Student: What chemical problem does this site on the CopG family transcriptional regulator from Sulfolobaceae pose for a binder?

Tutor: It places acidic side chains beside hydrophobic ones and exposed backbone groups. A binder has to complement the charge, cover the nonpolar surface and replace the hydrogen bonds to water that it displaces.

Student: The target sequence is: MARVNIAADAELMKELEKEAKSKGYTIYSLTNIALKAMLDLIQSGEDSTTLASLVDFYKITKDLDIIPVTSWYIESLVKLAYEKDSKALEQICEEAGQQISSYLKSRASTFDEIIEMYNSVRSVLPIKDIKVRQSSDSSLEIRVTGSGFSKESTFCTSIVFRKILEAYNFEILDMNYSAGGIIFTKVKLGKLS

The starting design, an 88-residue minibinder, is: GDDAEKEVKEILKDLKKDLKELKGDDDDDDAKFEVTIEMADGLVLLIVNFKGSDDEELIKEVRKLLRNAVKEIEDVDPDLNVQLVIIQ

The two are predicted to dock like this:
Amino acid sequence: MARVNIAADAELMKELEKEAKSKGYTIYSLTNIALKAMLDLIQSGEDSTTLASLVDFYKITKDLDIIPVTSWYIESLVKLAYEKDSKALEQICEEAGQQISSYLKSRASTFDEIIEMYNSVRSVLPIKDIKVRQSSDSSLEIRVTGSGFSKESTFCTSIVFRKILEAYNFEILDMNYSAGGIIFTKVKLGKLS
Amino acid sequence: GDDAEKEVKEILKDLKKDLKELKGDDDDDDAKFEVTIEMADGLVLLIVNFKGSDDEELIKEVRKLLRNAVKEIEDVDPDLNVQLVIIQ
């Protein structure tokens, strides 16, 4: 069995050994699994941060009971729901917003921490960018840019985003959205209710 | 009450001092970042704008100071609405 020596962080390797022993792995086997995963990602054209993003995203999918669907499938369902009963769709989007907001509140206490969470998984999300601009001393403009969103799914996403902002005590002064997952929001910090 | 408000103001004063040391003594347009601190009834808003800077060490250091200040304020008055926004 051909082996080579590599330098690694001592504290990281101590934790790897602990987990390997407890779960019936060798350090050798876990190290090679990790290296192969990174190599496969890099060879497919992904950058070195994608593996960490996938791990963080996987944890979120477990916590929120997310199931993957094709974009055509979910977009078709949202369009149908909007056409048949846009008020019922709005209520569903509000409930989704509440669920996501409750999850975020358990893990992020400030807006900065939400952005940090987003940045850790952005490479694997359909939300491609979130930009913030200060428009006055106490007001902010926030631009969300998505990929592959219809007008109807952007409508739903805007409701979810409103719920998140309100959960963090932002008062929405103005919100506009357009097809393509483009959402423009102006907010200020509101008082606790 | 009044004691909590005084403690929060002292925390914000210390934060401003620490941030000024990281900016240097220059408060003109060449500053590396801009700070906005809003305190009103029940609210504290901290905004730091790095104006597109790519100085990752400075951003990390400033973020640490800001997050520590948020924690201190929340410990003093957990009913206070404290928000931190960092613009890169």

How do they meet?

Tutor: Every structure here, and every gain, loss or tie, is computed rather than measured. Residues we discuss with numbers above 100 are the target's, and the rest are the binder's. The binder's third strand runs across the site, from N81 near L189 to I87 against V132 and R133. Its first two strands reach Q134, S138 and L189, while its second helix offers R63 and R67 to the acidic patch around D112.

Student: Does E38R/I47Y disrupt the binder's association with the target?

Tutor: Yes, predicted association is severely disrupted. E38, on the first strand, originally lies against S138 and near the like charge of D137, while I47, on the second, rests on Q134. Arginine might seem suited to D137, but the variant has no reliable placement on the target. Tyrosine may be too bulky beside Q134, though either change could be responsible. The starting design remains the incumbent.

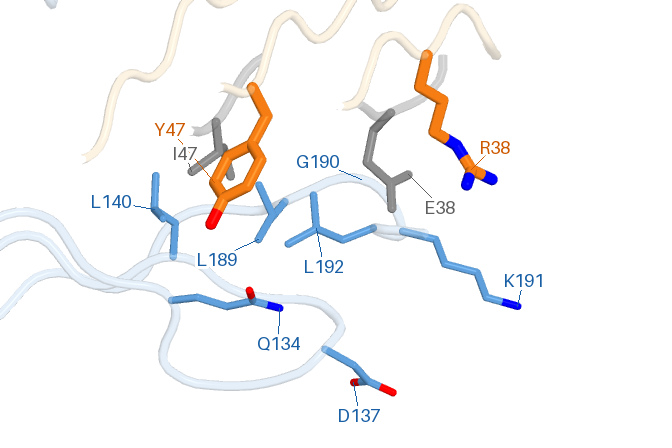
E38R/I47Y near target Q134, D137 and L140, with old side chains in gray, new ones in orange and target residues in blue. Only one of the repeated predictions is pictured each time, with dashes for its possible hydrogen bonds; the text goes by what most predictions agree on, which may be fewer bonds.

Student: Good or bad for binding: Q83G/I87F?

Tutor: Very bad, by prediction. In the third strand, Q83 hydrogen-bonds to the backbone of F111 and Y168, and I87 lies along V132, R133 and Q134. Glycine removes the bonding amide and loosens a strand, while phenylalanine demands more room. No dependable bound arrangement emerges, and the two effects cannot be separated.

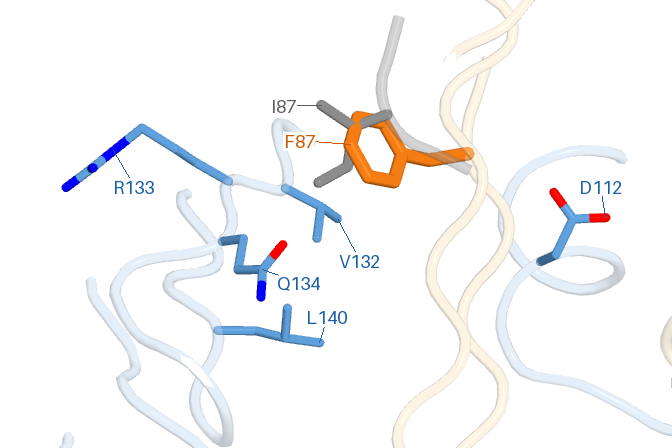
I87F beside target V132, R133 and Q134.

Student: How should R67K be ranked against the incumbent in binding the target?

Tutor: Below it, in the predictions. R67 forms salt bridges from the second helix to D112 and E116, whereas lysine keeps only E116. Arginine's broad guanidinium group probably spans neighboring carboxylates better. Q83 also loses its bond to the F111 backbone, and new contacts, including R63 with E116, apparently fail to compensate.

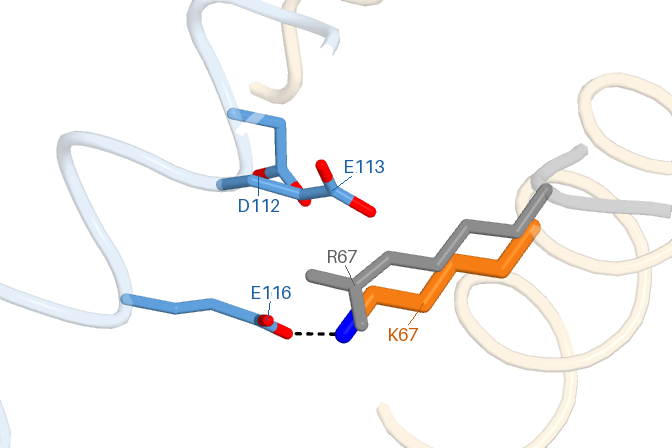
R67K with target D112, E113 and E116.

Student: Does E74R disrupt association?

Tutor: No, association is predicted to improve. E74, on the second helix, only grazes S109, but arginine lies against it and hydrogen-bonds to its side chain and backbone. Its reach and hydrogen-bond donors plausibly explain the gain, even though I87 loses contact with Q134. E74R is carried forward.

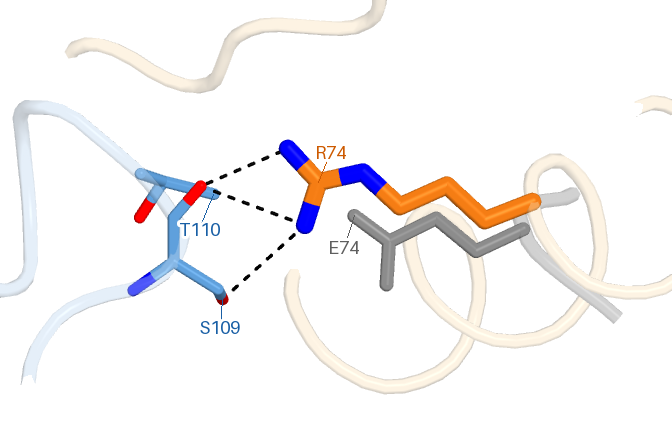
E74R next to target S109 and T110.

Student: Is D29K good or bad for binding?

Tutor: Neither, as modelled. This loop position makes no lasting contact with the target as aspartate or lysine. R67 picks up a salt bridge to E113, but no clear advantage follows, so D29 stays.

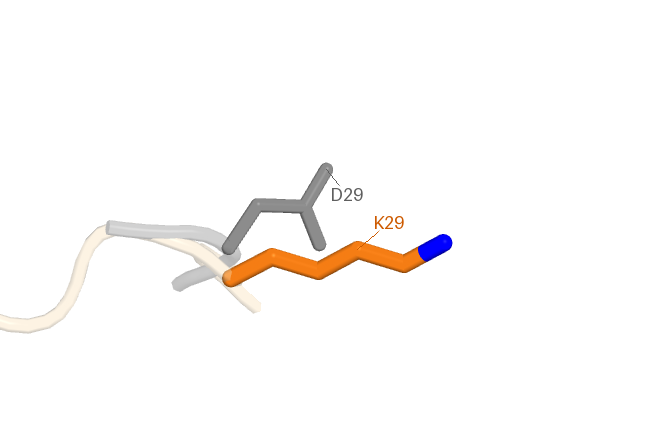
D29K on the binder, with no target residue close enough to draw.

Student: Where does E34N/I47V rank against the incumbent?

Tutor: Above it in predicted binding. Position 34, on the first strand, has no stable target contact before or after, and valine at 47 rests on Q134 as isoleucine does. The contacts do not explain the gain. A smaller side chain may fit better, or removing a negative charge may help, but neither is tested alone. Both changes join the incumbent.

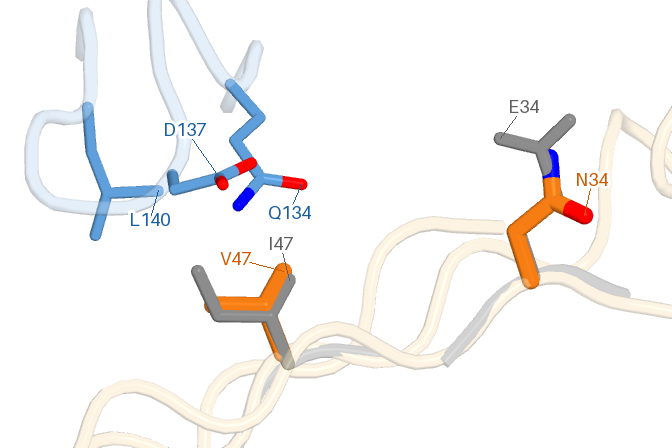
E34N/I47V with target Q134, D137 and L140.

Student: Does D41E disrupt association with the target?

Tutor: No, computed association is essentially unaffected. D41, in a loop, forms a salt bridge with K191, which the longer glutamate hardly touches. Meanwhile V47 gains contact with L140. The bridge may contribute little, or its loss may be offset. The incumbent keeps D41.

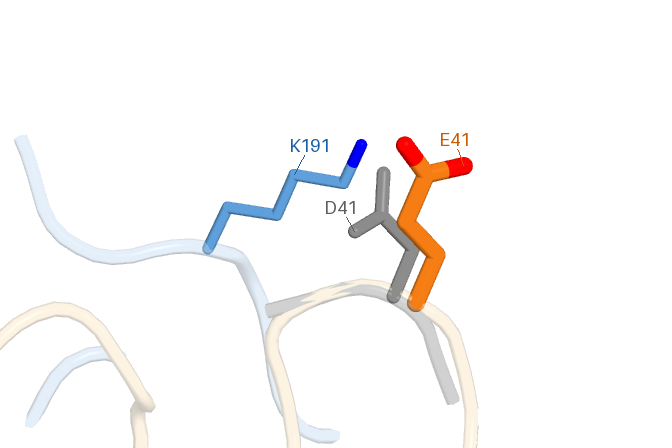
D41E beside target K191.

Student: Good or bad for binding: L43V?

Tutor: Good, according to the prediction. Leucine at this second-strand position sits on L189, and valine touches both L189 and G190. Valine favors strand geometry and may let the sheet settle closer to this target loop. E38 loses its packing against S138, and N81 against N169, yet the variant becomes the incumbent.

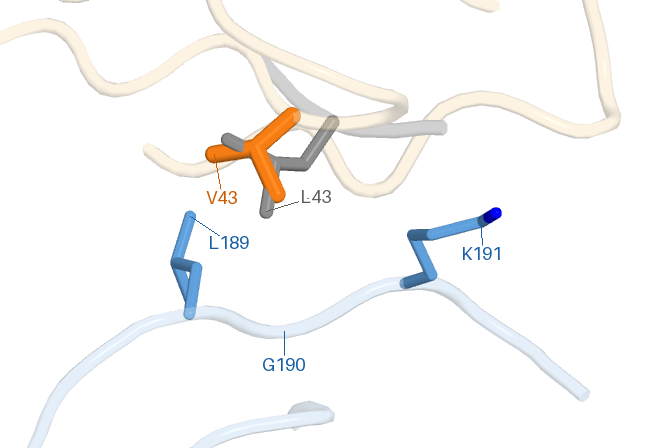
L43V against target L189, G190 and K191.

Student: How should R63L/L84M be ranked?

Tutor: Far below the incumbent in expected binding. Leucine at 63 gives up arginine's salt bridge to D112 and finds no steady partner. Methionine at 84, in the third strand, keeps the backbone hydrogen bond and packing with D112 but loses T110. Losing positive charge near an acidic patch could hurt, as could a poorer fit at 84, and this pair cannot tell us which matters more.

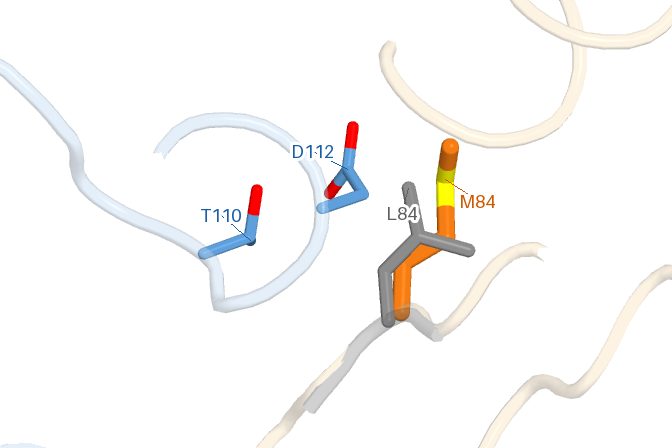
L84M with target T110 and D112.

Student: Does R63K/I87V disrupt association?

Tutor: No, it promotes association in the model, and both changes are kept. K63 also lacks the D112 bridge and merely brushes E116, so that bridge appears dispensable here, where the positive charge remains. V87 retains the contacts with V132 and R133, and its neighbor Q88 gains a backbone-to-backbone hydrogen bond with V132. E38 now bonds to Q134, and V70 meets T110. Valine may let the strand's end pair more closely, though the credit belongs to the two changes together.

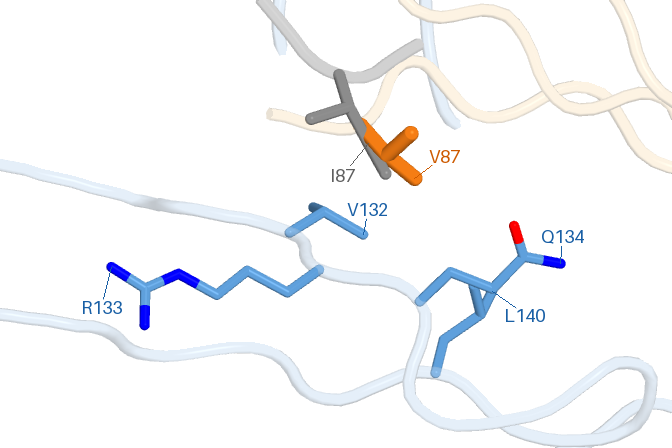
I87V alongside target V132, R133, Q134 and L140.

Student: Is V47L good or bad for binding?

Tutor: Predicted to be very bad. Leucine still touches Q134, but the binder shifts, losing the E38 bond to Q134, the D41 bridge to K191 and the V43 contact with L189. Leucine is larger than valine and branches farther from the backbone, which may push the sheet out of position. V47 stays.

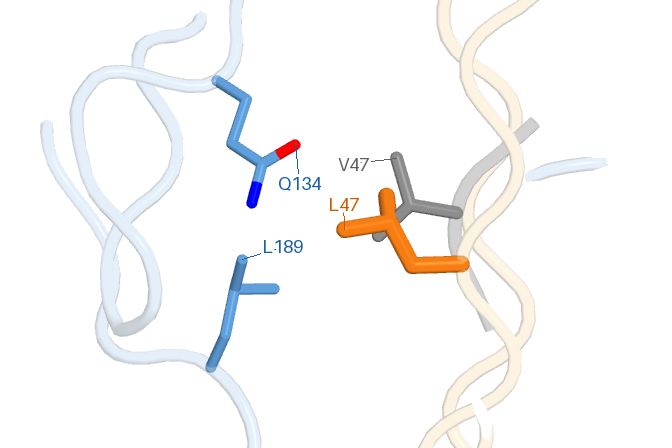
V47L with target Q134 and L189.

Student: Where does R67K/V87Y stand against the incumbent?

Tutor: Far below it in computed binding. The incumbent's R67 bridges D112, E113 and E116, and lysine again lets go of D112. Tyrosine at 87 still lies on V132 and R133, but V70 and Q83 lose packing against T110. R67K is unfavorable alone in the starting design, so it probably contributes, and the aromatic ring may add strain.

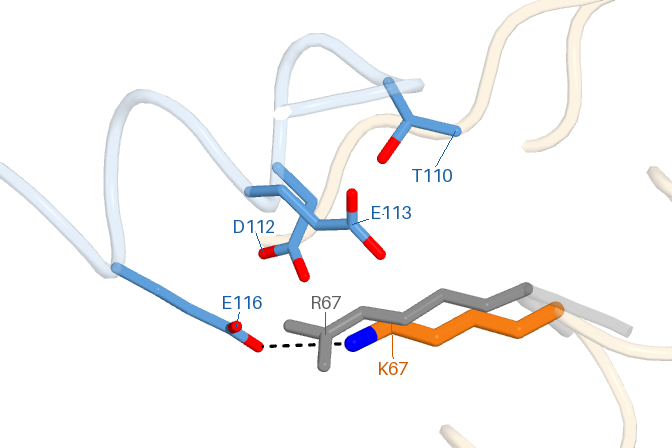
R67K near target T110, D112, E113 and E116.

Student: Does Q83Y disrupt association?

Tutor: Yes, drastically in the prediction, which yields no trustworthy bound position. Q83 nestles among T110, F111, F170 and L189 while bonding to the backbone of F111 and Y168. Tyrosine cannot reproduce that amide geometry. Together with the earlier variant containing glycine here, this suggests that both fit and hydrogen bonding matter.

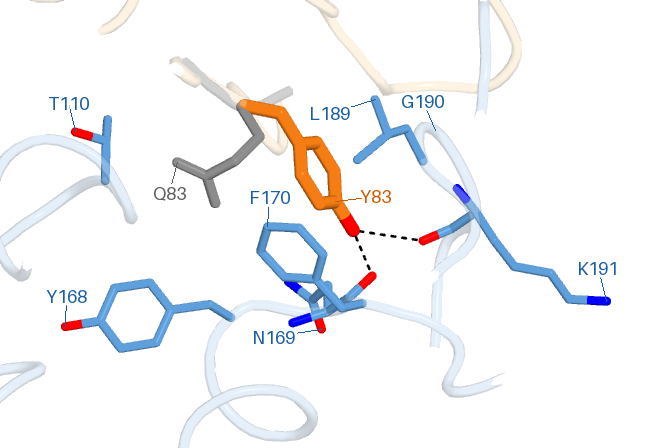
Q83Y among target T110, Y168, F170 and L189.

Student: Good or bad for binding: D79L/I86V?

Tutor: Neither good nor bad, as predicted. Loop position 79 only skims L192 with either side chain, and valine at 86 touches D112 as isoleucine does. V85 gains contact with V132 without evident benefit, so neither change is kept.

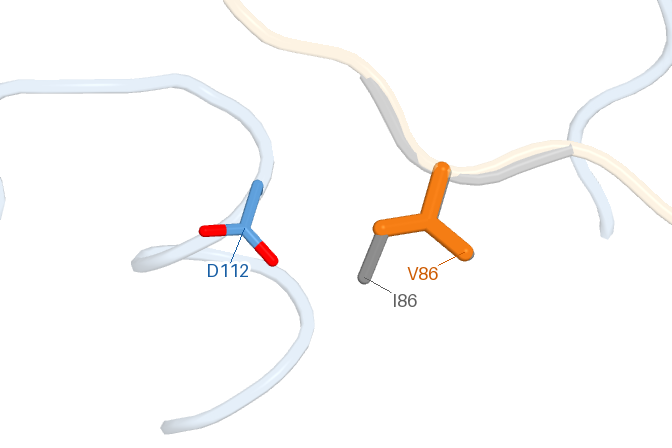
I86V beside target D112.

Student: How should N81Y be ranked against the incumbent?

Tutor: Far below it for modelled binding. N81, in the third strand, hydrogen-bonds to the backbone of N169 and G190 and touches L189 and L192. Tyrosine trades these for packing on Y168 and N169. The binder shifts, and E38 loses its bond to Q134 while V43 leaves L189. The small amide probably helps fix the strand's position.

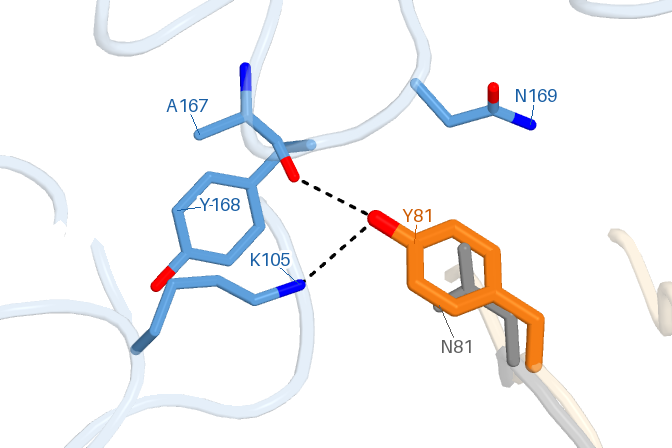
N81Y near target Y168 and N169, with the old binder laid onto the new pose.

Student: Which design is best overall?

Tutor: The one carrying E34N/L43V/I47V/R63K/E74R/I87V. It is predicted to bind far better than the start, with a confidently modelled interface. Its sequence is: GDDAEKEVKEILKDLKKDLKELKGDDDDDDAKFNVTIEMADGVVLLVVNFKGSDDEELIKEVKKLLRNAVKEIRDVDPDLNVQLVIVQ

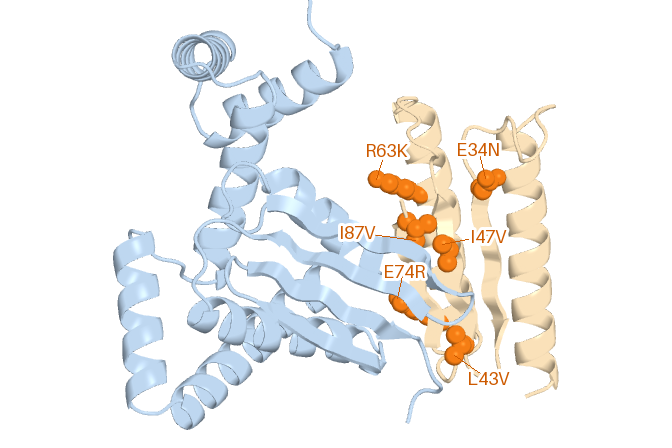
The whole final complex, with the target in pale blue, the binder in pale orange and side chains that differ from the start as orange spheres.

Student: So what does this target want from a binder?

Tutor: The predictions favor a strand anchored to the target's backbone, through side-chain amides at N81 and Q83 and main-chain bonds from L84 to D112 and Q88 to V132, with V85 covering F111 and L140. On the helix, they favor arginine at 67 to span D112, E113 and E116, and arginine at 74 to reach S109. Lysine serves at 63.

For packing, they favor compact valines at 43, 47 and 87, although only the gain at 43 is isolated. They disfavor tyrosine at 81 or 83, leucine at 47 and lysine at 67. Aromatic rings at 47 or 87, and R63L with L84M, also look best avoided, though that evidence comes only from paired changes.